Engineer: How does a small protein satisfy the backbone of an exposed strand while fitting the greasy and charged side chains beside it? That is the problem posed by TusC, from Pseudomonadota.

The target sequence is: MKRVAFVFTHGPHGCSGGREGLDALLATSALSEDIGVFFIGDGVLQLLPGQQPAKVLARDYIATFGVLPLYDVEQCYLCEASLQERGLAQETPWVLDATVLAPQALRQRLAGYDVVMTF

The starting minibinder is: LIIFHRGRRYELRPGESVTLEAGYARVTVEKREDNYIIDIDFEAEHDEDNDYLLRLLLDLFFNN

Structure prediction before any mutation:
Amino acid sequence: MKRVAFVFTHGPHGCSGGREGLDALLATSALSEDIGVFFIGDGVLQLLPGQQPAKVLARDYIATFGVLPLYDVEQCYLCEASLQERGLAQETPWVLDATVLAPQALRQRLAGYDVVMTF
Amino acid sequence: LIIFHRGRRYELRPGESVTLEAGYARVTVEKREDNYIIDIDFEAEHDEDNDYLLRLLLDLFFNN
Repeated sequence: MKRVAFVFTHGPHGCSGGREGLDALLATSALSEDIGVFFIGDGVLQLLPGQQPAKVLARDYIATFGVLPLYDVEQCYLCEASLQERGLAQETPWVLDATVLAPQALRQRLAGYDVVMTF
Repeated sequence: LIIFHRGRRYELRPGESVTLEAGYARVTVEKREDNYIIDIDFEAEHDEDNDYLLRLLLDLFFNN
């Protein structure tokens, strides 16, 4: 049984990595019980409320990170340093309940995964 | 680590990597001693589902 980490490093605009990464994450959740989700760098912006493109709202409804608890994906982490660099408070009303960790703690967690996918 | 993509088979030993095109994504797979890393790079925002990327990723999981 593989431990799979999904690492998001880009913001929600100008790149489809967040949307495509979420699709892959949801598909993988049917195959693995041990998924960790990491938001680092600009990836922390993926969890801000109201960041989704408004162009086709019905299509974007299902593809939010807020659905992860419905798929039993609860190991979600935000990089403390990345929040500080962007002036974001740890108490921001994120769309997903995530644990804020320092970069060294994130690296230690990531070292325990068999597969690390970066989006 | 064994990768099947677009009719080709790639076998990676620790320290080896390959870069593949999967729809709108460039995927670099690197085998390390105890795990493997998949770096997915998208050049531009697009509305379409990327079935090639999902198929590549699931194939990786099934074969490894």

Analyst: The structures and outcomes we discuss all come from computational predictions of the interface, not from measurements.

Engineer: Binder Tyr36 pairs with the target strand and touches its Val115, while binder Asp47 grazes target Arg19 and Arg59. What's the effect of Tyr36→Ile/Asp47→Pro on binding?

Analyst: Positive, as predicted, so both edits carry forward. Ile36 keeps the same contacts, and Pro47 grazes target Arg19. Isoleucine suits strands and proline stiffens loops, but this mutant can't separate them.

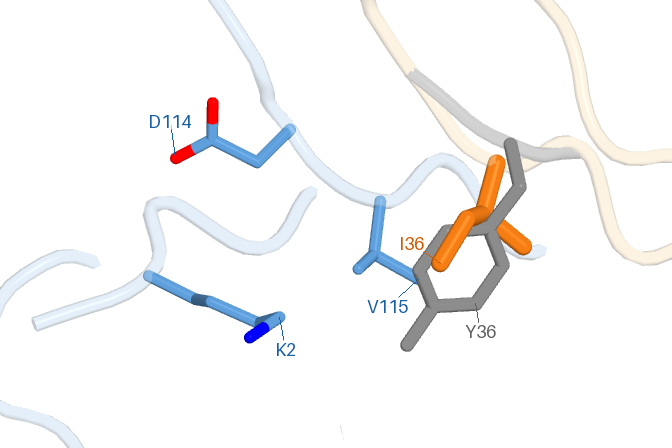
Tyr36→Ile is shown near target Lys2, Asp114 and Val115, with the old side chain gray, the new one orange and target residues blue. Only one of the repeated predictions is pictured each time, with dashes for its possible hydrogen bonds; some don't hold up in repeat predictions, and the text doesn't count them.

Engineer: Binder Phe61, on the helix, now rests against target Lys2, Val4 and Leu31. Tell me whether Phe61→Ile affects binding.

Analyst: It seems to: predicted binding improves, making this the best design so far. Ile61 meets target Val4, Thr28 and Met117. The smaller side chain probably fits better between the target's helix and sheet.

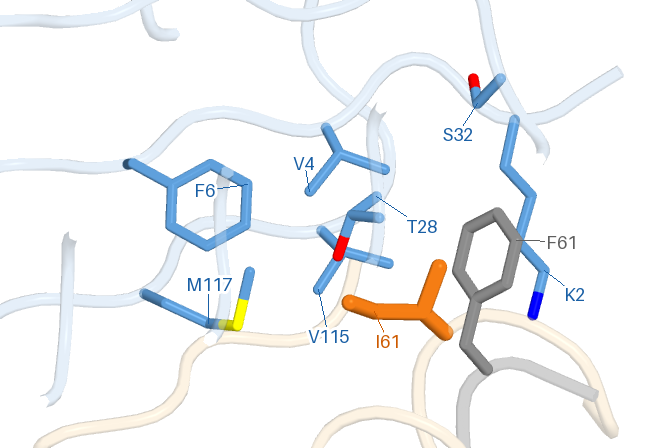
Phe61→Ile is shown among target Val4, Thr28 and Met117.

Engineer: Binder Ile38 pairs with the target strand and, like Ile61, touches target Met117. How would Ile38→Met/Ile61→Leu change the interaction?

Analyst: It would be expected to weaken it, so both isoleucines stay. The replacements keep those contacts, and Leu61 adds target Val115. Branching near the backbone may matter at either position.

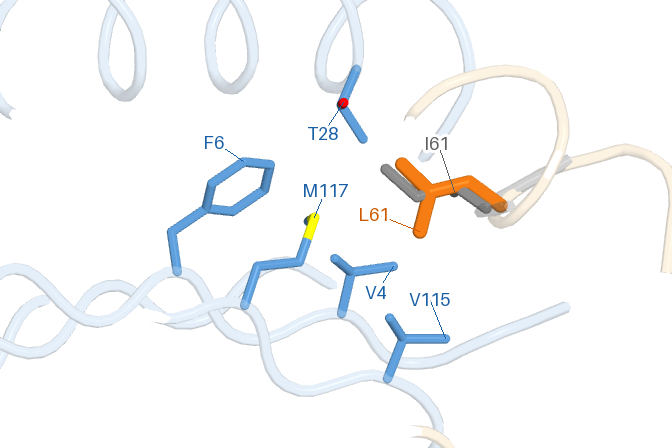
Ile61→Leu is shown with target Val4, Thr28, Val115 and Met117.

Engineer: Binder Glu45, in a loop, hydrogen-bonds to the backbone of target Gly14 and touches target Cys15. What's the effect of Glu45→Ile?

Analyst: Negative, in the model, so Glu45 stays. Ile45 makes no lasting contact, plausibly because its side chain cannot hydrogen-bond.

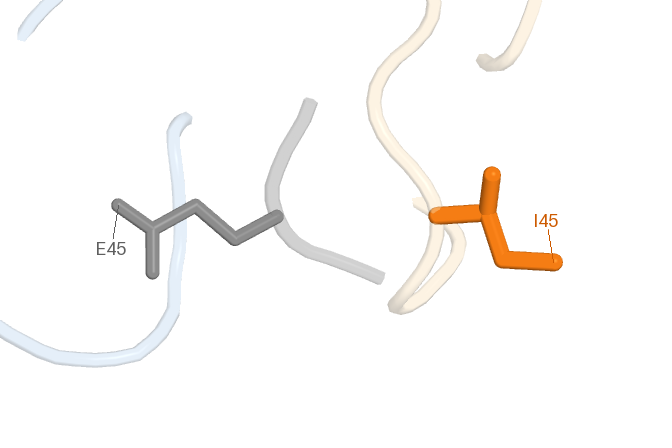
Glu45→Ile is shown with the old binder laid onto the new pose and no target residue close enough to draw.

Engineer: Binder Ile40 pairs with target Thr118 and lies against target Met117 and Phe119. Does Ile40→Met affect binding?

Analyst: It doesn't appear to in the prediction, and Ile40 stays. Met40 preserves those contacts and also leans on target Thr118, so a flexible hydrophobic residue seems an adequate substitute.

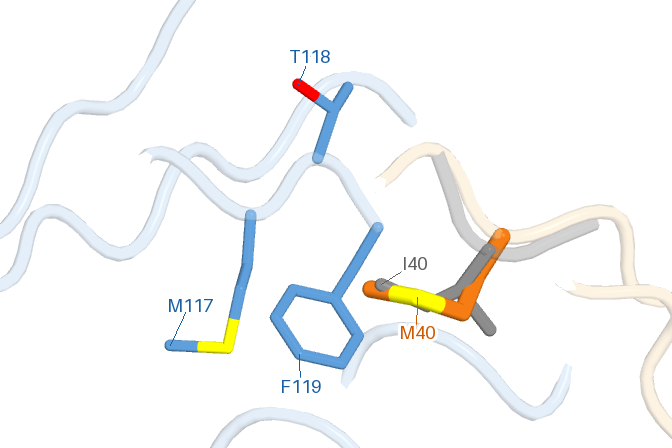
Ile40→Met is shown beside target Met117, Thr118 and Phe119.

Engineer: Binder Asn35 hydrogen-bonds to the backbone of target Tyr113 and touches target Asp114. How would Asn35→Arg change the interaction?

Analyst: It likely wouldn't change it, by the prediction, so the edit is dropped. Arg35 adds a hydrogen bond to the backbone of target Leu110, perhaps offset by the cost of ordering a long side chain.

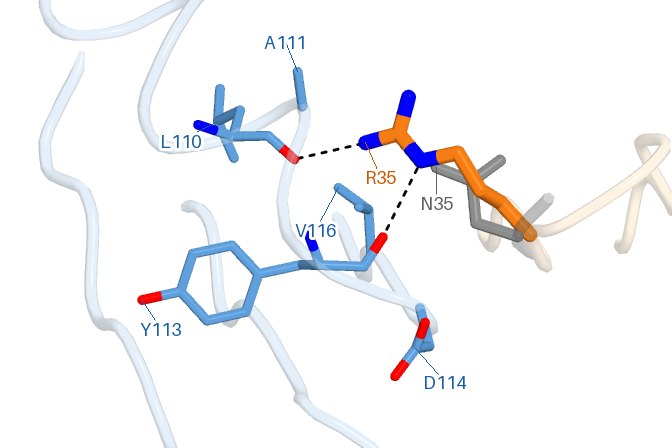
Asn35→Arg is shown near target Leu110, Tyr113 and Asp114.

Engineer: Binder Ile38 covers target Met117, and binder Asn64 makes a backbone hydrogen bond to target Lys2. What's the effect of Ile38→Thr/Asn64→Tyr?

Analyst: Negative, as computed, and neither is kept. Thr38 retains the strand pairing, while Tyr64 trades the hydrogen bond for contact with target Lys2 and Val115. That trade, or polar threonine against methionine, could be responsible.

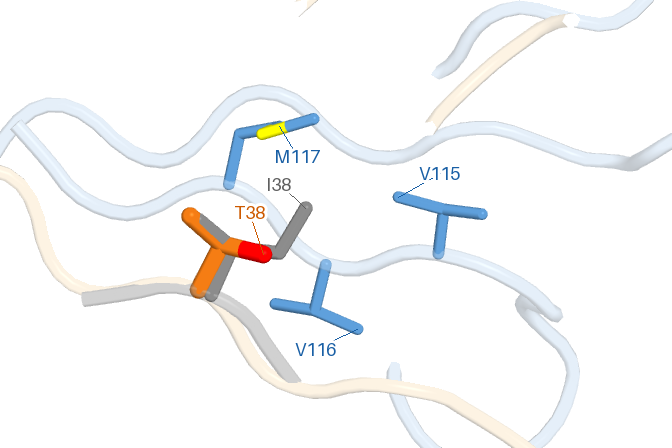
Ile38→Thr is shown beside target Val115, Val116 and Met117.

Engineer: Binder Pro47 only brushes target Arg19. Tell me whether going back, with Pro47→Asp, affects binding.

Analyst: It doesn't appear to in the model, so Pro47 remains. Asp47 is just as peripheral. This suggests that Ile36 supplies the gain in the first mutant.

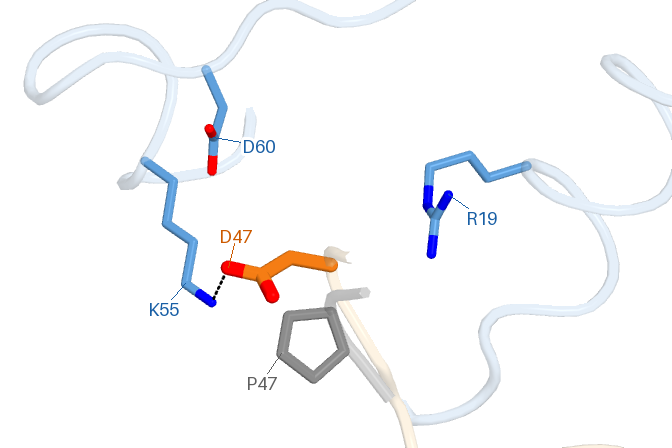
Pro47→Asp is shown near target Arg19, Lys55 and Asp60.

Engineer: Binder His46 hydrogen-bonds through its backbone to target Ser16 and Arg19. How would His46→Gln change the interaction?

Analyst: It likely wouldn't change predicted binding, and His46 stays. Gln46 makes the same bonds, presumably because they need no particular side chain.

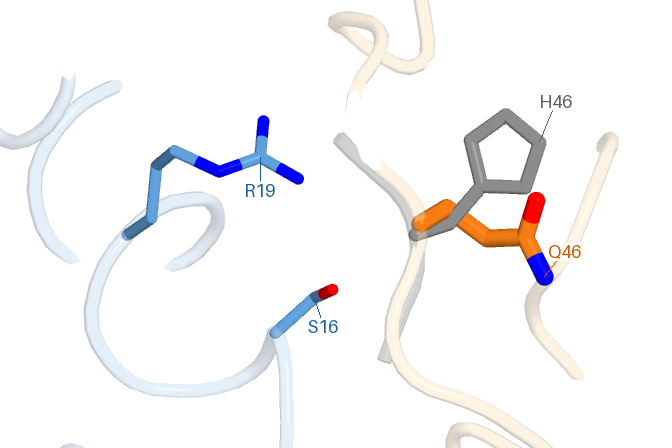
His46→Gln is shown with target Ser16 and Arg19.

Engineer: On the binder helix, Leu54 touches target Ala24, and Phe62 covers target Thr28, Leu31 and Ser32. What's the effect of Leu54→Arg/Phe62→Asp?

Analyst: Neutral, as predicted, so neither carries forward. Arg54 forms salt bridges with target Glu20 and Asp23, while Asp62 has no stable partner. A gain in charge pairing may cancel a loss of packing.

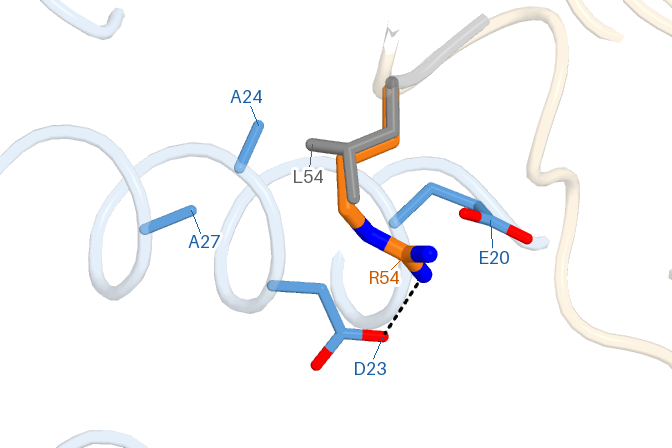
Leu54→Arg is shown with target Glu20, Asp23, Ala24 and Ala27.

Engineer: Binder Asp39 skims target Thr118, and binder Asn50 makes a backbone hydrogen bond to target Glu20. Does Asp39→Tyr/Asn50→Arg affect binding?

Analyst: It seems to: predicted binding weakens greatly, and both are dropped. Tyr39 rests on target Thr118. Arg50 forms salt bridges with target Glu20 and Asp23 but approaches the target's positive Arg19, and binder Phe42 and Glu45 lose contacts. Repulsion or a displaced loop may outweigh the bridges, though either edit could be responsible.

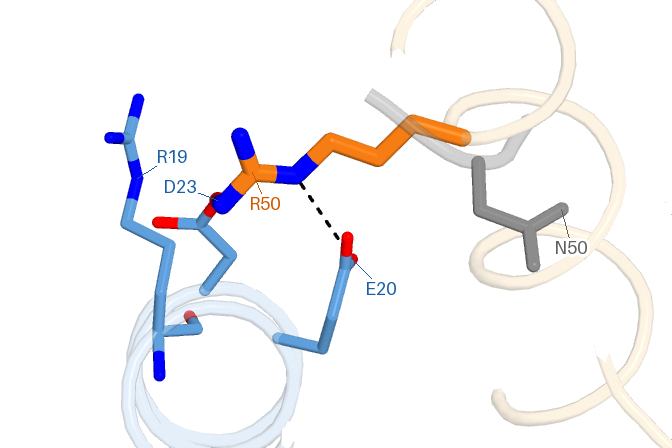
Asn50→Arg is shown among target Arg19, Glu20 and Asp23.

Engineer: Binder Asp49 pairs with target Arg19 but sits near the target's negative Asp23, and binder Asn35 still bonds to target Tyr113. How would Asn35→Gln/Asp49→Pro change the interaction?

Analyst: It would strengthen it, by the prediction, and this becomes the best design so far. Gln35 hydrogen-bonds to the target backbone at Leu110 and Tyr113, while Pro49 touches target Arg59. Relief of repulsion, a stiffer loop or the added bond might each help.

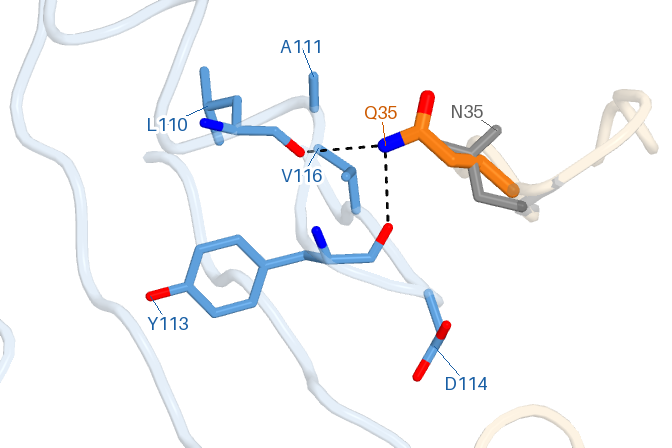
Asn35→Gln is shown near target Leu110, Tyr113 and Asp114.

Engineer: Binder Ile40 pairs with target Thr118 and touches target Phe119, whereas binder Asp59 has no regular partner. What's the effect of Ile40→Pro/Asp59→Arg?

Analyst: Neutral, in the model, and neither is adopted. Pro40 still touches target Phe119 but, lacking an amide hydrogen, loses the pairing. Binder Arg59 stays unengaged. New backbone bonds from binder Pro47 and Glu48 to target Arg19 may compensate.

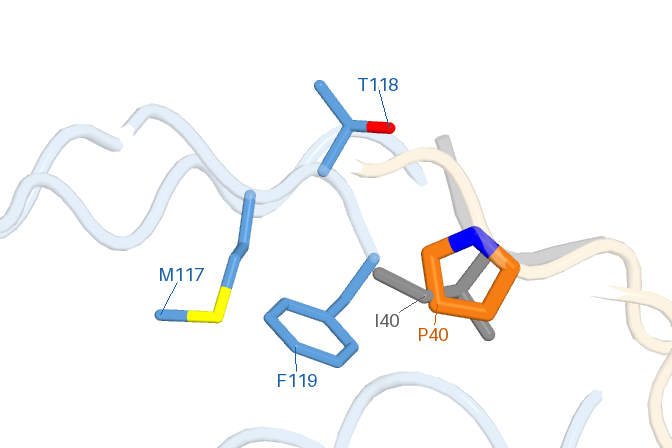
Ile40→Pro is shown beside target Met117, Thr118 and Phe119.

Engineer: Binder Asp51, in the helix, makes no persistent contact with the target. Tell me whether Asp51→Ile affects binding.

Analyst: It seems to: computed binding improves, so Ile51 joins the best design so far. It doesn't engage the target either, so the contacts don't explain the gain.

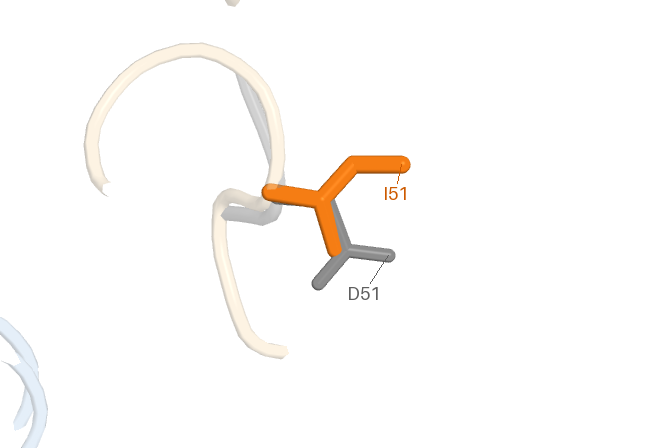
Asp51→Ile is shown with no target residue close enough to draw.

Engineer: Binder Ile61 sits against target Val4, Thr28 and Met117. How would Ile61→Arg change the interaction?

Analyst: It would be expected to weaken it sharply, so Ile61 stays. Arg61 leaves those partners and bonds to the backbone of target Leu31, while binder Leu58 and Phe62 lose contacts. This largely nonpolar patch probably accommodates charge poorly.

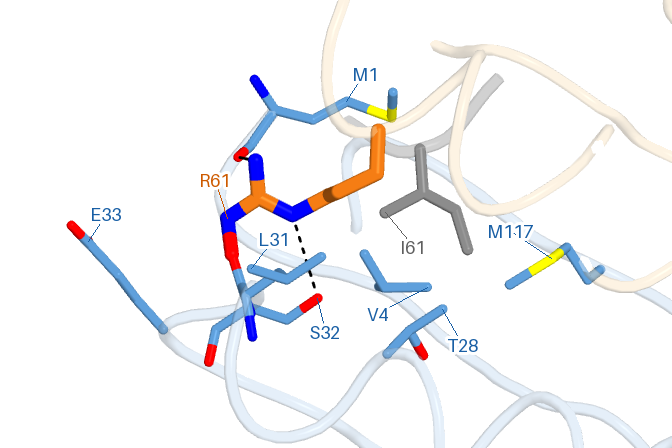
Ile61→Arg is shown with target Val4, Thr28, Leu31 and Met117.

Engineer: Binder Ile40 and Ile61 both touch target Met117. What's the effect of Ile40→Thr/Ile61→Tyr?

Analyst: Strongly negative, as predicted, and both are discarded. Thr40 adds a hydrogen bond to the backbone of target Thr118, and Tyr61 spreads toward target Lys2, Leu31 and Ser32. Neither reaches target Met117, a plausible cause that can't be assigned to one edit.

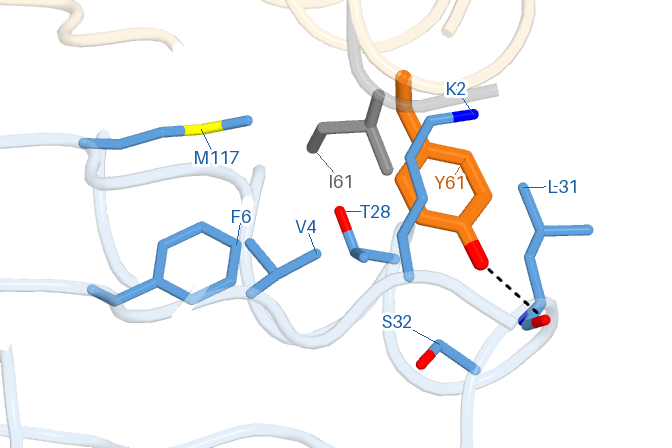
Ile61→Tyr is shown with target Lys2, Val4, Thr28, Leu31 and Met117.

Engineer: Binder Ile40 lies against target Met117 and Phe119. Does Ile40→Tyr affect binding?

Analyst: It seems to: modelled binding weakens greatly, so Ile40 remains. Tyr40 keeps the pairing but exchanges target Met117 for Glu20, and binder Phe42 loses target Phe119. The ring is probably too bulky here.

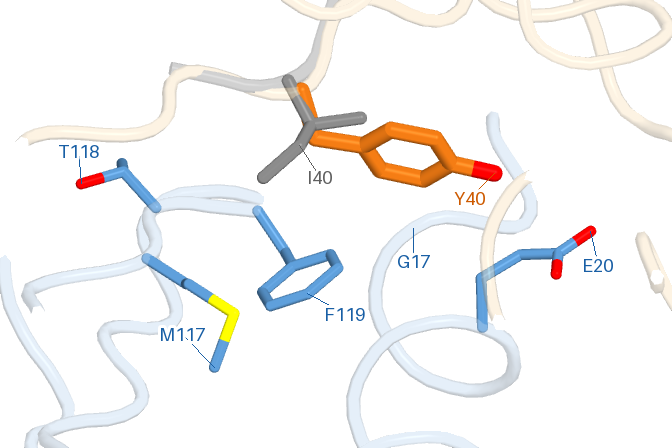
Ile40→Tyr is shown among target Glu20, Met117 and Phe119.

Engineer: Binder Leu57 also touches target Met117 and Phe119. How would Leu57→Phe change the interaction?

Analyst: It would weaken it severely, by the prediction, so Leu57 stays. Phe57 keeps both partners and adds target Ala24, but binder Leu58 loses target Ala27. The ring may wedge the helices apart.

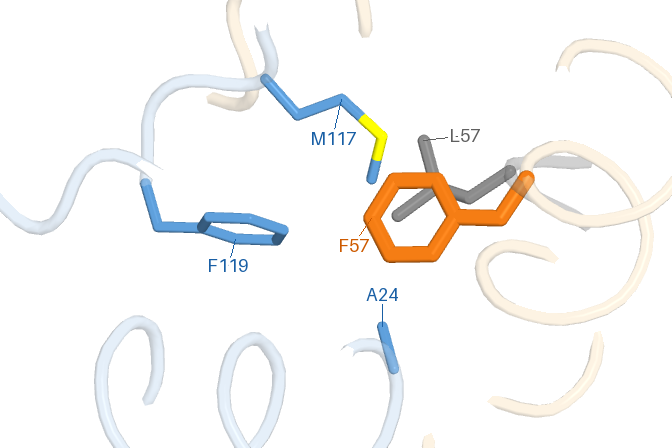
Leu57→Phe is shown with target Ala24, Met117 and Phe119.

Engineer: Which design ranks best overall?

Analyst: The one carrying Asn35→Gln/Tyr36→Ile/Asp47→Pro/Asp49→Pro/Asp51→Ile/Phe61→Ile. It is predicted to bind far better than the start, with a confidently modelled interface.

Its sequence is: LIIFHRGRRYELRPGESVTLEAGYARVTVEKREDQIIIDIDFEAEHPEPNIYLLRLLLDLIFNN

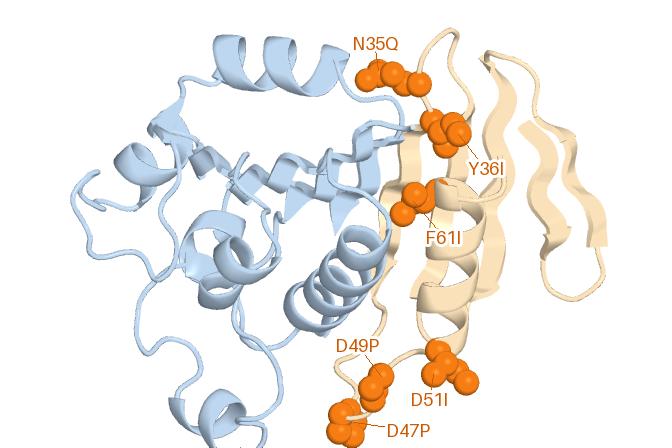
The whole final complex is shown with the target pale blue, the binder pale orange and side chains that differ from the start as orange spheres.

Engineer: So what does this target want from a binder?

Analyst: The predictions favor a binder strand that pairs with target Asp114, Val116 and Thr118, carrying isoleucine at binder positions 36, 38 and 40, though 40 tolerates methionine. Around target Met117 they favor medium-sized aliphatic side chains, notably binder Ile40, Leu57 and Ile61. Binder Phe42, Leu54, Leu58 and Phe62 extend the packing along the target helix.

At the edges, they favor keeping binder Glu45, combining Gln35 with Pro49, and placing isoleucine at 51, for reasons the contacts leave open. They disfavor aromatic rings at binder positions 40, 57 and 61, and arginine at 61. Added salt bridges to target Glu20 and Asp23 bring no net predicted gain in the paired edits that make them, so a close fit appears to matter more than extra contacts.